# A minibinder against a bacterial GNAT acetyltransferase

The starting design is a 63-residue minibinder with an acidic N-terminal loop, two helices and a short C-terminal tail. It has no settled position on its target, a bacterial acetyltransferase (GNAT) domain-containing protein. All structures and binding effects described here are computed predictions, and none has been measured.

Target sequence: MPTLHFEQIQALKLPLIKRFYKQHYPAAKPKSDELIIAAYQQEQIKAVVRFRTIAGSRLLTGMAVASTNRGQGIGYQLLIYCKEHIMKHMDYCFAYPHLTSFYGKGNFRILSLEQLPAELQLLLQRYQANGKDLIPMQYIEGLY

Starting binder: NDDDEGEGMTKADDAALELADLTYAQRKFANDIESGTLTDAKLALHAEIIRVAILLVLGLKYN

Structure prediction before any mutation:
């Protein structure tokens, strides 16, 4: 498998990220104030994830892998890169039930709604009211 | 989650934001030219961004 390279995306490259999402995950709307990490293979973007700041917390969102490259472990490698270099205390994600084991590999653990910071509670409740079956999870720093 | 990020926005609003991002990128391109800091890698990046701009405009015409 060709080597993956990871990059924290600067504002200059946001148009390329928006094009990637239009092709592979059109519901996603990346913003310039988000921390955006991309995985490259053969100088092409193959996966993207974003960390959106919400009050004193960050929400991991928009994990997407190029549709032609799914099933190759690229999403897992991007998650592990983020675990090792990006994730910190007060990082959360909202996962569909079939993805909680995937995010668990990045040291996310399931929370109850009441354990979320207030602003994230409101956001999750809005998504759930719109019919999205999402489970809140929190990154637990890897202590050995 | 980003699933509801399109709330209250039209297709025209989305295109305007994309054009603003592209305008920022073109200003950086001009600055790189003027400052003499344009490398081959930066030139390739700016060419790719111009391609995205062309595709955005063509998408507006046919939608």
């Amino acid at each position: 498998m060709p080597t993956l390279h990871f990059e924290q995306i600067q504002a200059l490259k946001l148009p390329l990220i928006k094009r990637f999402y239009k092709q592979h995950y059109p519901a996603a709307k990346p913003k310039s104030d988000e921390l955006i990490i991309a995985a490259y293979q053969q100088e092409q973007i193959k996966a993207v994830v974003r960390f959106r700041t919400i009050a004193g917390s960050r929400l991991l969102t928009g994990m997407a892998v190029a549709s032609t490259n799914r099933g190759q472990g690229i999403g897992y490698q991007l998650l592990i890169y983020c675990k090792e270099h990006i994730m910190k205390h007060m990082d959360y994600c909202f996962a569909y039930p079939h993805l909680t084991s995937f995010y668990g590999k990045g040291n996310f653990r399931i929370l109850s709604l009441e354990q979320l910071p207030a602003e994230l509670q409101l956001l999750l409740q809005r998504y759930q009211a719109n019919g999205k079956d999402l489970i809140p999870m929190q990154y637990i720093e890897g202590l050995y | 989650n980003d699933d509801d990020e399109g709330e209250g926005m039209t297709k025209a609003d989305d295109a305007a934001l994309e054009l603003a991002d592209l305008t920022y990128a073109q200003r950086k391109f001009a600055n790189d030219i003027e400052s003499g800091t344009l490398t081959d890698a930066k030139l390739a990046l700016h060419a790719e961004i111009i391609r995205v701009a062309i595709l955005l405009v063509l998408g507006l015409k046919y939608n």

Each variant is compared with the parent sequence, meaning the best design up to that point. Mutations are always in the binder, and target residues are identified as such.

## The acidic loop and charged positions on the helices

E5D shortens an acidic side chain in the N-terminal loop by one methylene, and scores below the parent sequence. Neither design can be placed reliably on the target, so contacts cannot explain the difference.

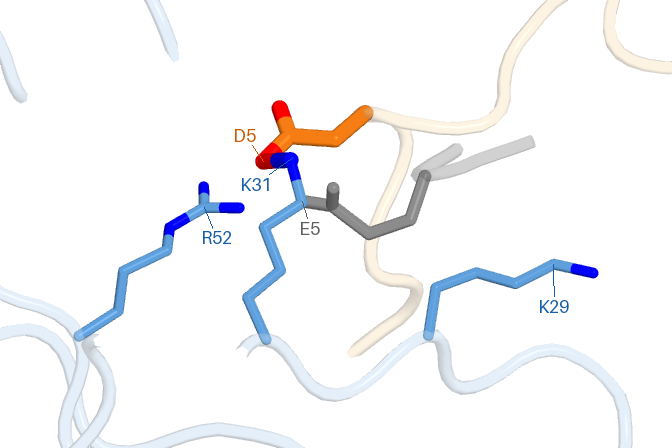
E5D with target K29, K31 and R52, showing the old side chain in gray, the new one in orange and target residues in blue. Here and below, any dashes link polar atoms that lie close in one sampled model; only those that persist from model to model count as bonds in the text.

R51Y, in helix 2, has a negative predicted effect. It trades a positive charge for an aromatic ring, but the binder still has no defined position from which to read a cause.

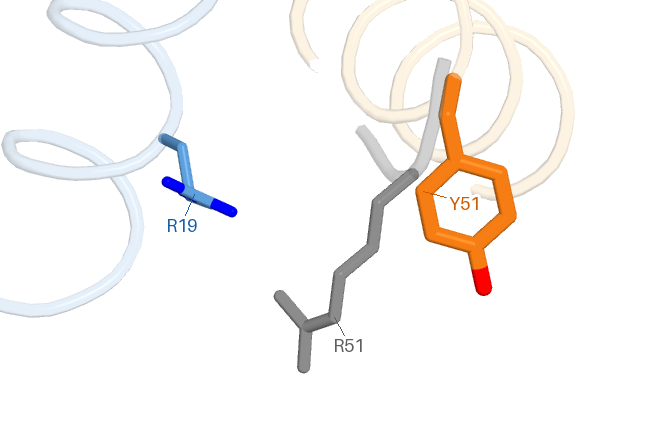
R51Y with target R19.

E18N, in helix 1, scores far above the parent sequence. The binder now takes up a defined position, with N18 hydrogen-bonded to target K18. A glutamate might seem the natural partner for a lysine, but the shorter, neutral amide may fit this spot better while still accepting a hydrogen bond. That is an inference, since there is no reliable view of E18 to compare. E18N is carried forward.

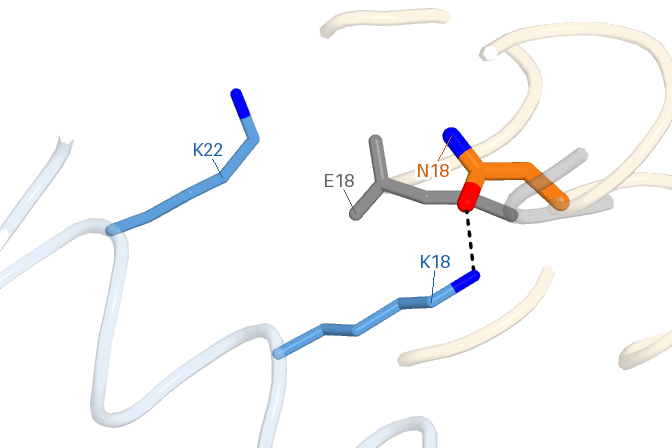
E18N with target K18 and K22.

D4W+E7F+D14W puts aromatic rings in the loop and helix 1, and the predicted effect is strongly negative. In the parent sequence, D4 lies against target A27 and A28, hydrogen-bonds to the backbone of target K29, and uses its own backbone to bond to target Y127. E7 hydrogen-bonds to target N130, and D14 forms a salt bridge with target K29. The variant has no dependable placement. Bulky rings probably suit these polar contacts poorly, though no single mutation can be blamed.

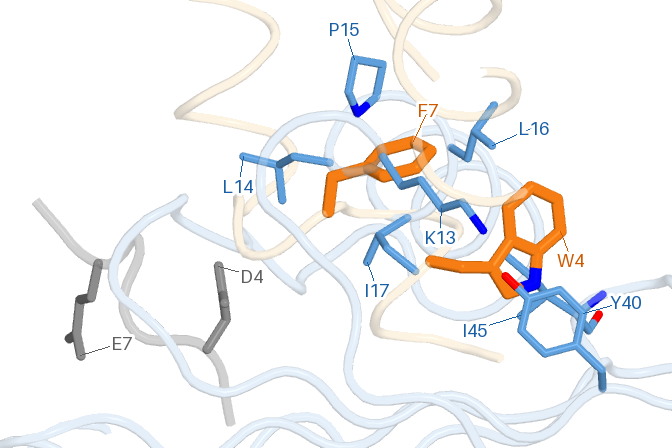
D4W+E7F, with the variant laid onto the parent sequence's pose and target K13, L14, P15 and L16 among the residues drawn.

D3F, in the loop, scores about level with the parent sequence and is not kept. D3 looks well connected: its backbone hydrogen-bonds to target Y25 and T61, its side chain bonds to target Y96, and it rests against target Y127, K132 and L134, forming a salt bridge with that lysine. F3 only grazes target Y25, A27, A28 and T61. Giving all this up at no clear cost suggests that the contacts of D3 contribute less than their appearance implies.

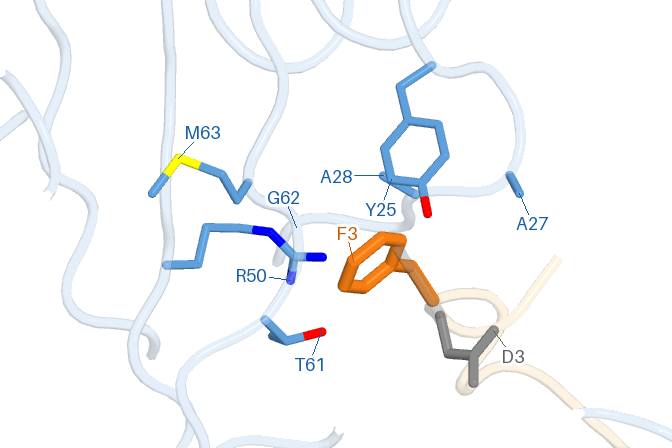
D3F with target Y25, A27, A28, R50, T61, G62 and M63.

For D3K+D21Y+Y62V, which spans the loop, helix 1 and the tail, the predicted effect is negative. K3 merely brushes target K132, the former salt-bridge partner of D3. Y21 gives up the salt bridge from D21 to target K18, and instead lies against target L14, K18 and S32, hydrogen-bonding to the serine. Y62 rests on target R19 and K22, whereas V62 keeps only the arginine and adds a backbone hydrogen bond to target Q23. The bridge from D14 to target K29 also disappears. Lost charge pairing is a plausible cause, but the mutations cannot be separated.

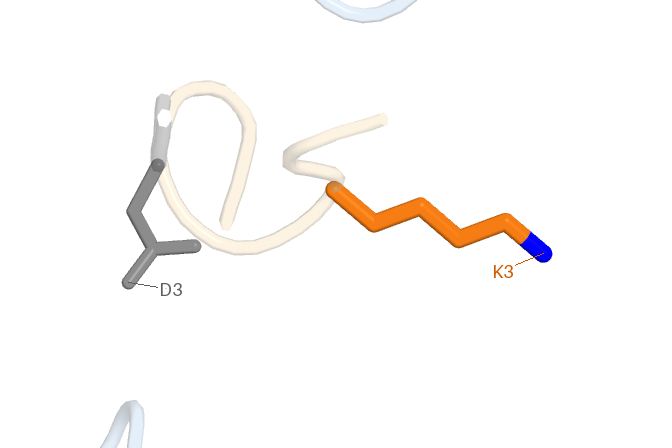
D3K, with the old binder laid onto the new pose and no target residue near enough to draw.

E5D, now made alongside E18N, scores far below the parent sequence. Here E5 lies against target R52 and forms a salt bridge with it, despite the like charge of target E34 nearby. With D5, the binder's position becomes uncertain. Aspartate may be too short to make that bridge in this particular arrangement of the loop.

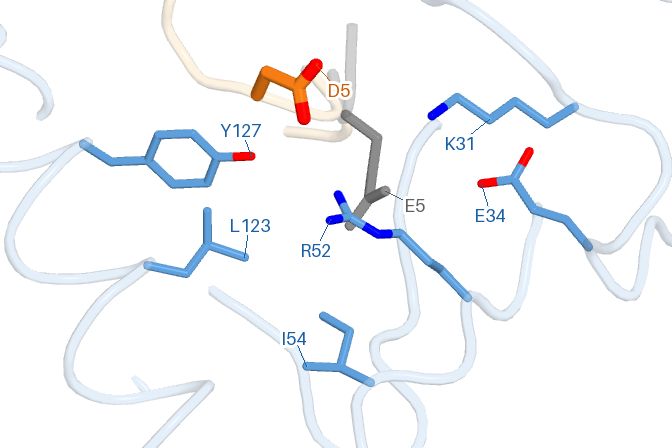
E5D, with the variant laid onto the parent sequence's pose and target K31, E34, R52 and Y127 among the residues drawn.

The loop mutation E7Y has an essentially neutral predicted effect. A hydrogen bond to target N130 gives way to packing against target R126. Aromatic rings often lie well against arginine, so one contact may compensate for the other. The parent sequence keeps E7.

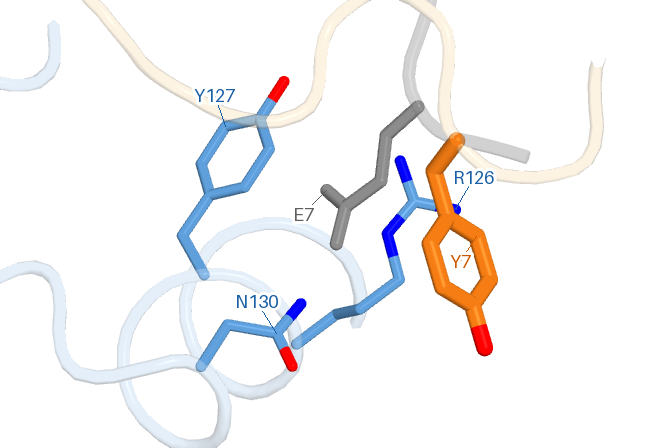
E7Y with target R126, Y127 and N130.

## Helix 2 and the C-terminal tail

D4E+L45A+R51A lengthens a loop acid and trims two helix 2 side chains, and it scores below the parent sequence. E4 keeps the hydrogen bond to the backbone of target K29 and gains a salt bridge with target R50 and a hydrogen bond to target T61, but it also approaches the negative charge of target E34. A45 loses the leucine's packing against target K13, and I49 loses contact with that lysine too, while E48 gains contact with target L16. A51 removes a positive charge from beside target R19, which in principle should help. The lost packing may outweigh these gains, although the combination leaves that open.

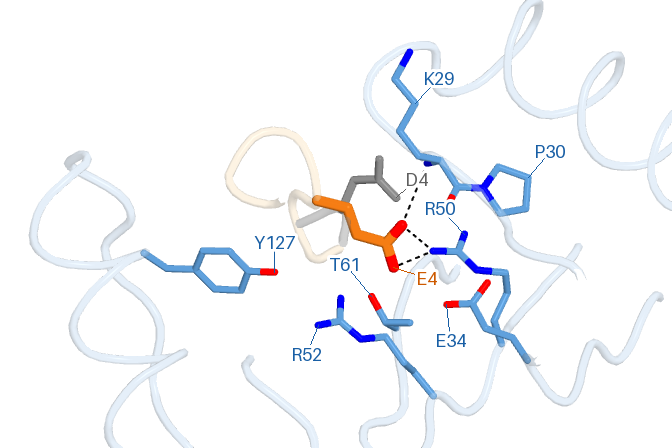
D4E with target K29, P30, E34, R50, R52, T61 and Y127.

With Y62P, in the tail, the predicted effect is positive. Proline sits against target R19 and K22 just as tyrosine does, so an aromatic ring appears unnecessary. Proline restricts the backbone and may hold the tail against the aliphatic stems of those side chains. At the other end of the chain, D3 gains a salt bridge with target R50 and E5 comes to rest against target K29, so the cause need not be local. Y62P joins E18N in the parent sequence.

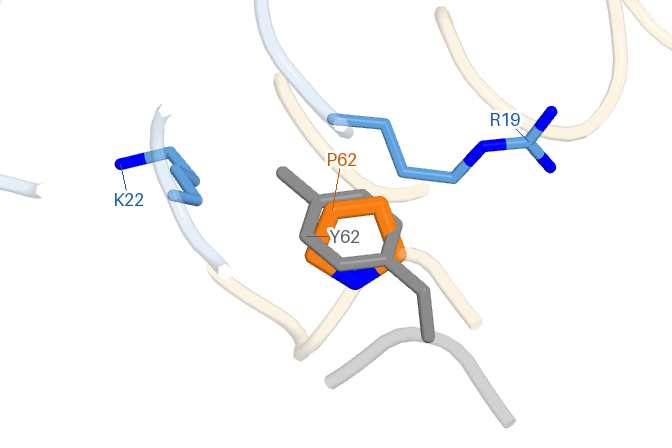
Y62P with target R19 and K22.

## Around target K29

D14E, in helix 1, scores far below the parent sequence. D14 forms a salt bridge with target K29, and with E14 the binder no longer settles into a reliable position. Because the charge is unchanged, geometry is the likely issue: on a helix, an extra methylene can carry the carboxylate past its partner. The earlier result for the combination containing D14W is also consistent with a preference for aspartate.

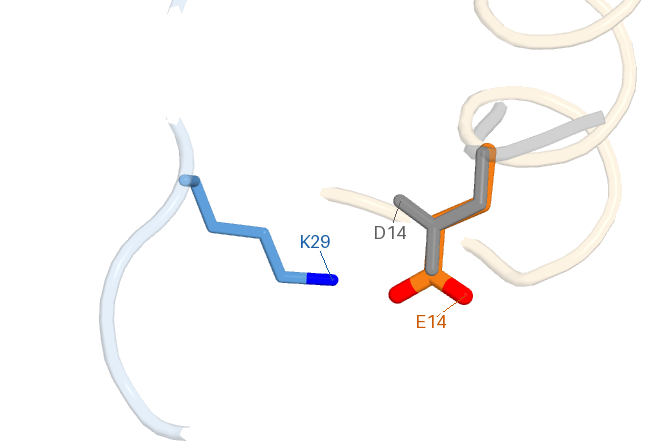
D14E and target K29, with the variant laid onto the parent sequence's pose.

E5D on the E18N+Y62P background leaves the prediction about unchanged and is not kept. E5 now lies against target A27 and K29, with no bridge to target R52. D5 hydrogen-bonds to the backbone of target K29, while D4 loses its packing against target Y127. The same mutation is costly in the previous background, so side-chain length here seems to matter according to how the loop sits.

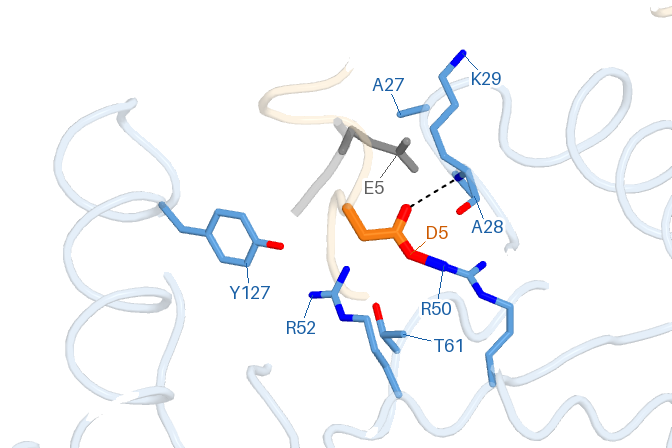
E5D, with the old binder laid onto the new pose and target A27, K29, R52 and Y127 among the residues drawn.

G6D, next along the loop, scores on a par with the parent sequence, which stays as it is. Glycine skims target K29, and aspartate makes similarly light contact with target A27 and K29. E5 regains its bridge to target R52 but leaves target K29, and D3 loses its bridge to target R50. The loop appears to exchange one set of contacts for another of similar worth.

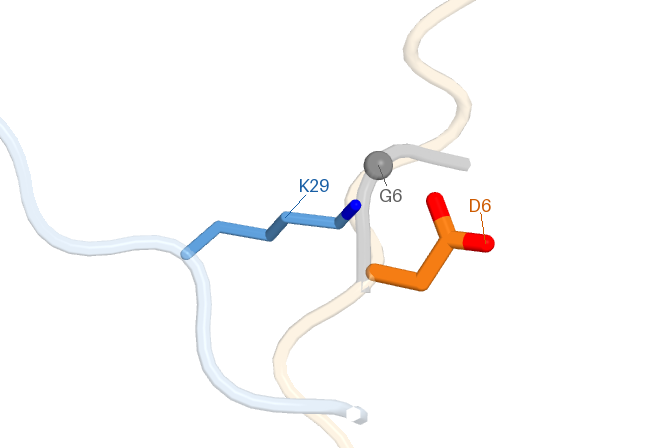
G6D with target K29.

## The helix 2 face and the N-terminal end

The predicted effect of A53I, in helix 2, is strongly negative. Both side chains touch target P15, but with isoleucine, V52 loses its packing against target L16 and L56 loses its own against target P15. The bridge from D3 to target R50 also goes, while the backbone of P62 gains a hydrogen bond to target Q23. The larger, branched side chain probably acts as a wedge, holding its neighbors off a surface that alanine lets them reach.

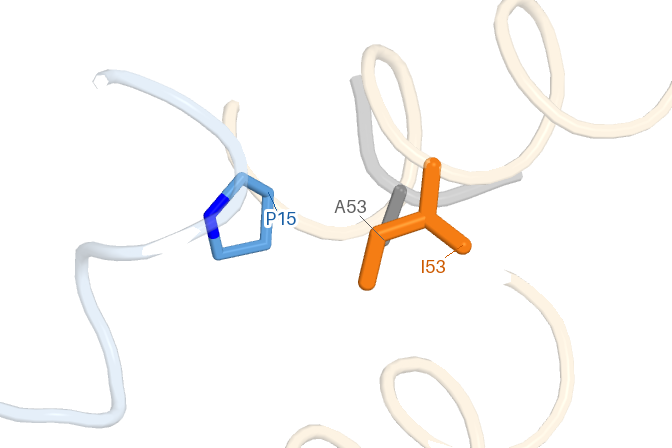
A53I with target P15.

N1G, at the tip of the loop, makes no appreciable difference to the prediction and is not kept. N1 rests on target L99, whereas G1 only brushes target F94, Y96, L99 and Y103. D2 gains a hydrogen bond to the backbone of target G62, while D3 loses its bridge to target R50, and D4 and E5 lose their packing against target Y127 and K29, respectively. Again, these loop contacts seem exchangeable.

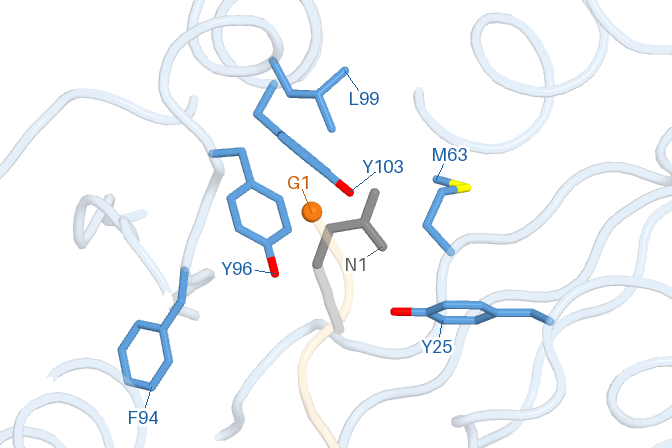
N1G with target Y25, M63, F94, Y96, L99 and Y103.

L45R, in helix 2, scores far below the parent sequence. Leucine lies against target K13, and with arginine the complex has no well-defined arrangement. A lysine offers a hydrocarbon stem for packing but ends in a positive charge, so arginine probably both spoils the packing and adds repulsion. The earlier combination containing L45A also loses this contact, which fits that reading.

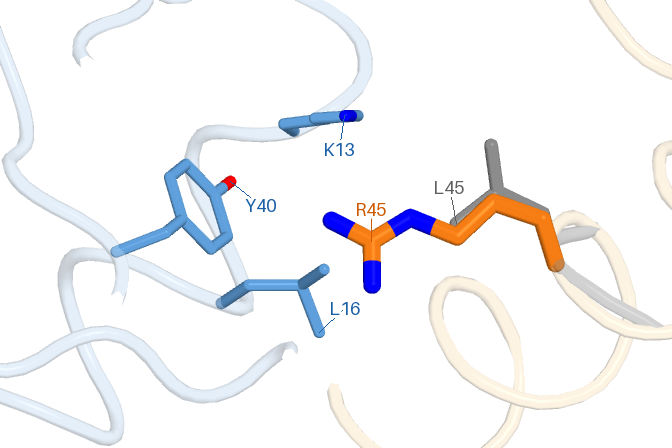
L45R with target K13, L16 and Y40, the variant laid onto the parent sequence's pose.

E5D+L17A+Q26L combines the loop mutation with two in helix 1, and the predicted effect is positive. D5 has no persistent target contact, where E5 lies against target A27 and K29. L17 lightly touches target K18 and K31, and A17 grazes only the former. Neither glutamine nor leucine at position 26 makes a lasting contact. Elsewhere, D3 loses its bridge to target R50 and D4 its packing against target Y127. The contacts do not explain the gain, and no single mutation can take the credit. All three are carried forward.

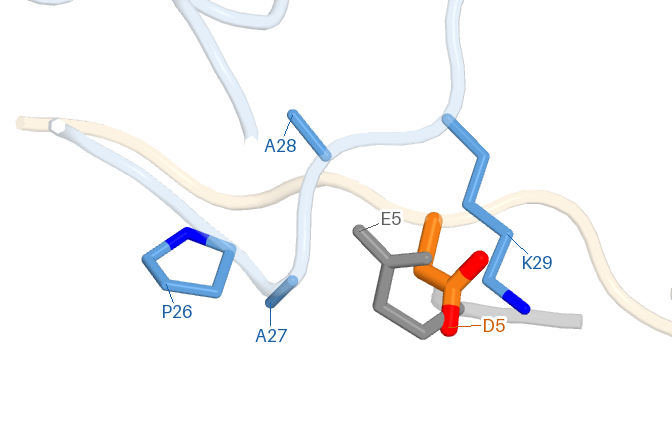
E5D with target P26, A27, A28 and K29.

## The whole interface

The best design overall is E5D+L17A+E18N+Q26L+Y62P. It scores far above the starting design, and its interface is predicted with confidence.

Final binder: NDDDDGEGMTKADDAAANLADLTYALRKFANDIESGTLTDAKLALHAEIIRVAILLVLGLKPN

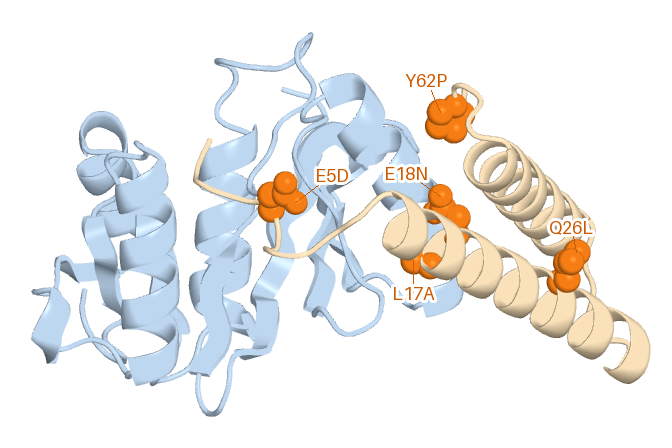
The whole final complex, with the target in pale blue, the binder in pale orange and the side chains that differ from the start as orange spheres.

On helix 1, the predictions favor short polar side chains facing the target's lysines. D14 pairs with target K29, while D21 forms a salt bridge and N18 a hydrogen bond with target K18. Charge alone is a poor guide, since glutamate scores far below aspartate at position 14 and far below asparagine at 18. Further along, Y24 lies against target A11 and L12, and K28 against target L12, though neither position is varied.

On helix 2, they favor a closely fitting nonpolar face. L45, I49, V52, A53 and L56 together cover target L12, K13, P15 and L16, with E48 bridging to target R19 at the edge. Leucine is preferred at position 45 and a small side chain at 53. In the tail, proline at 62 is favored against target R19 and K22.

In the final design's loop, D3 meets target Y127, E7 pairs with target R126 and M9 rests on target K31. Loop contacts shift readily, however: the single mutations at positions 1, 3, 6 and 7 are tolerated, and the effect at position 5 depends on the background. Above all, the predictions favor avoiding glutamate at 14 or 18, a positive charge at 45, extra bulk at 53, and the joint replacement of the acids at 4, 7 and 14 with aromatic rings.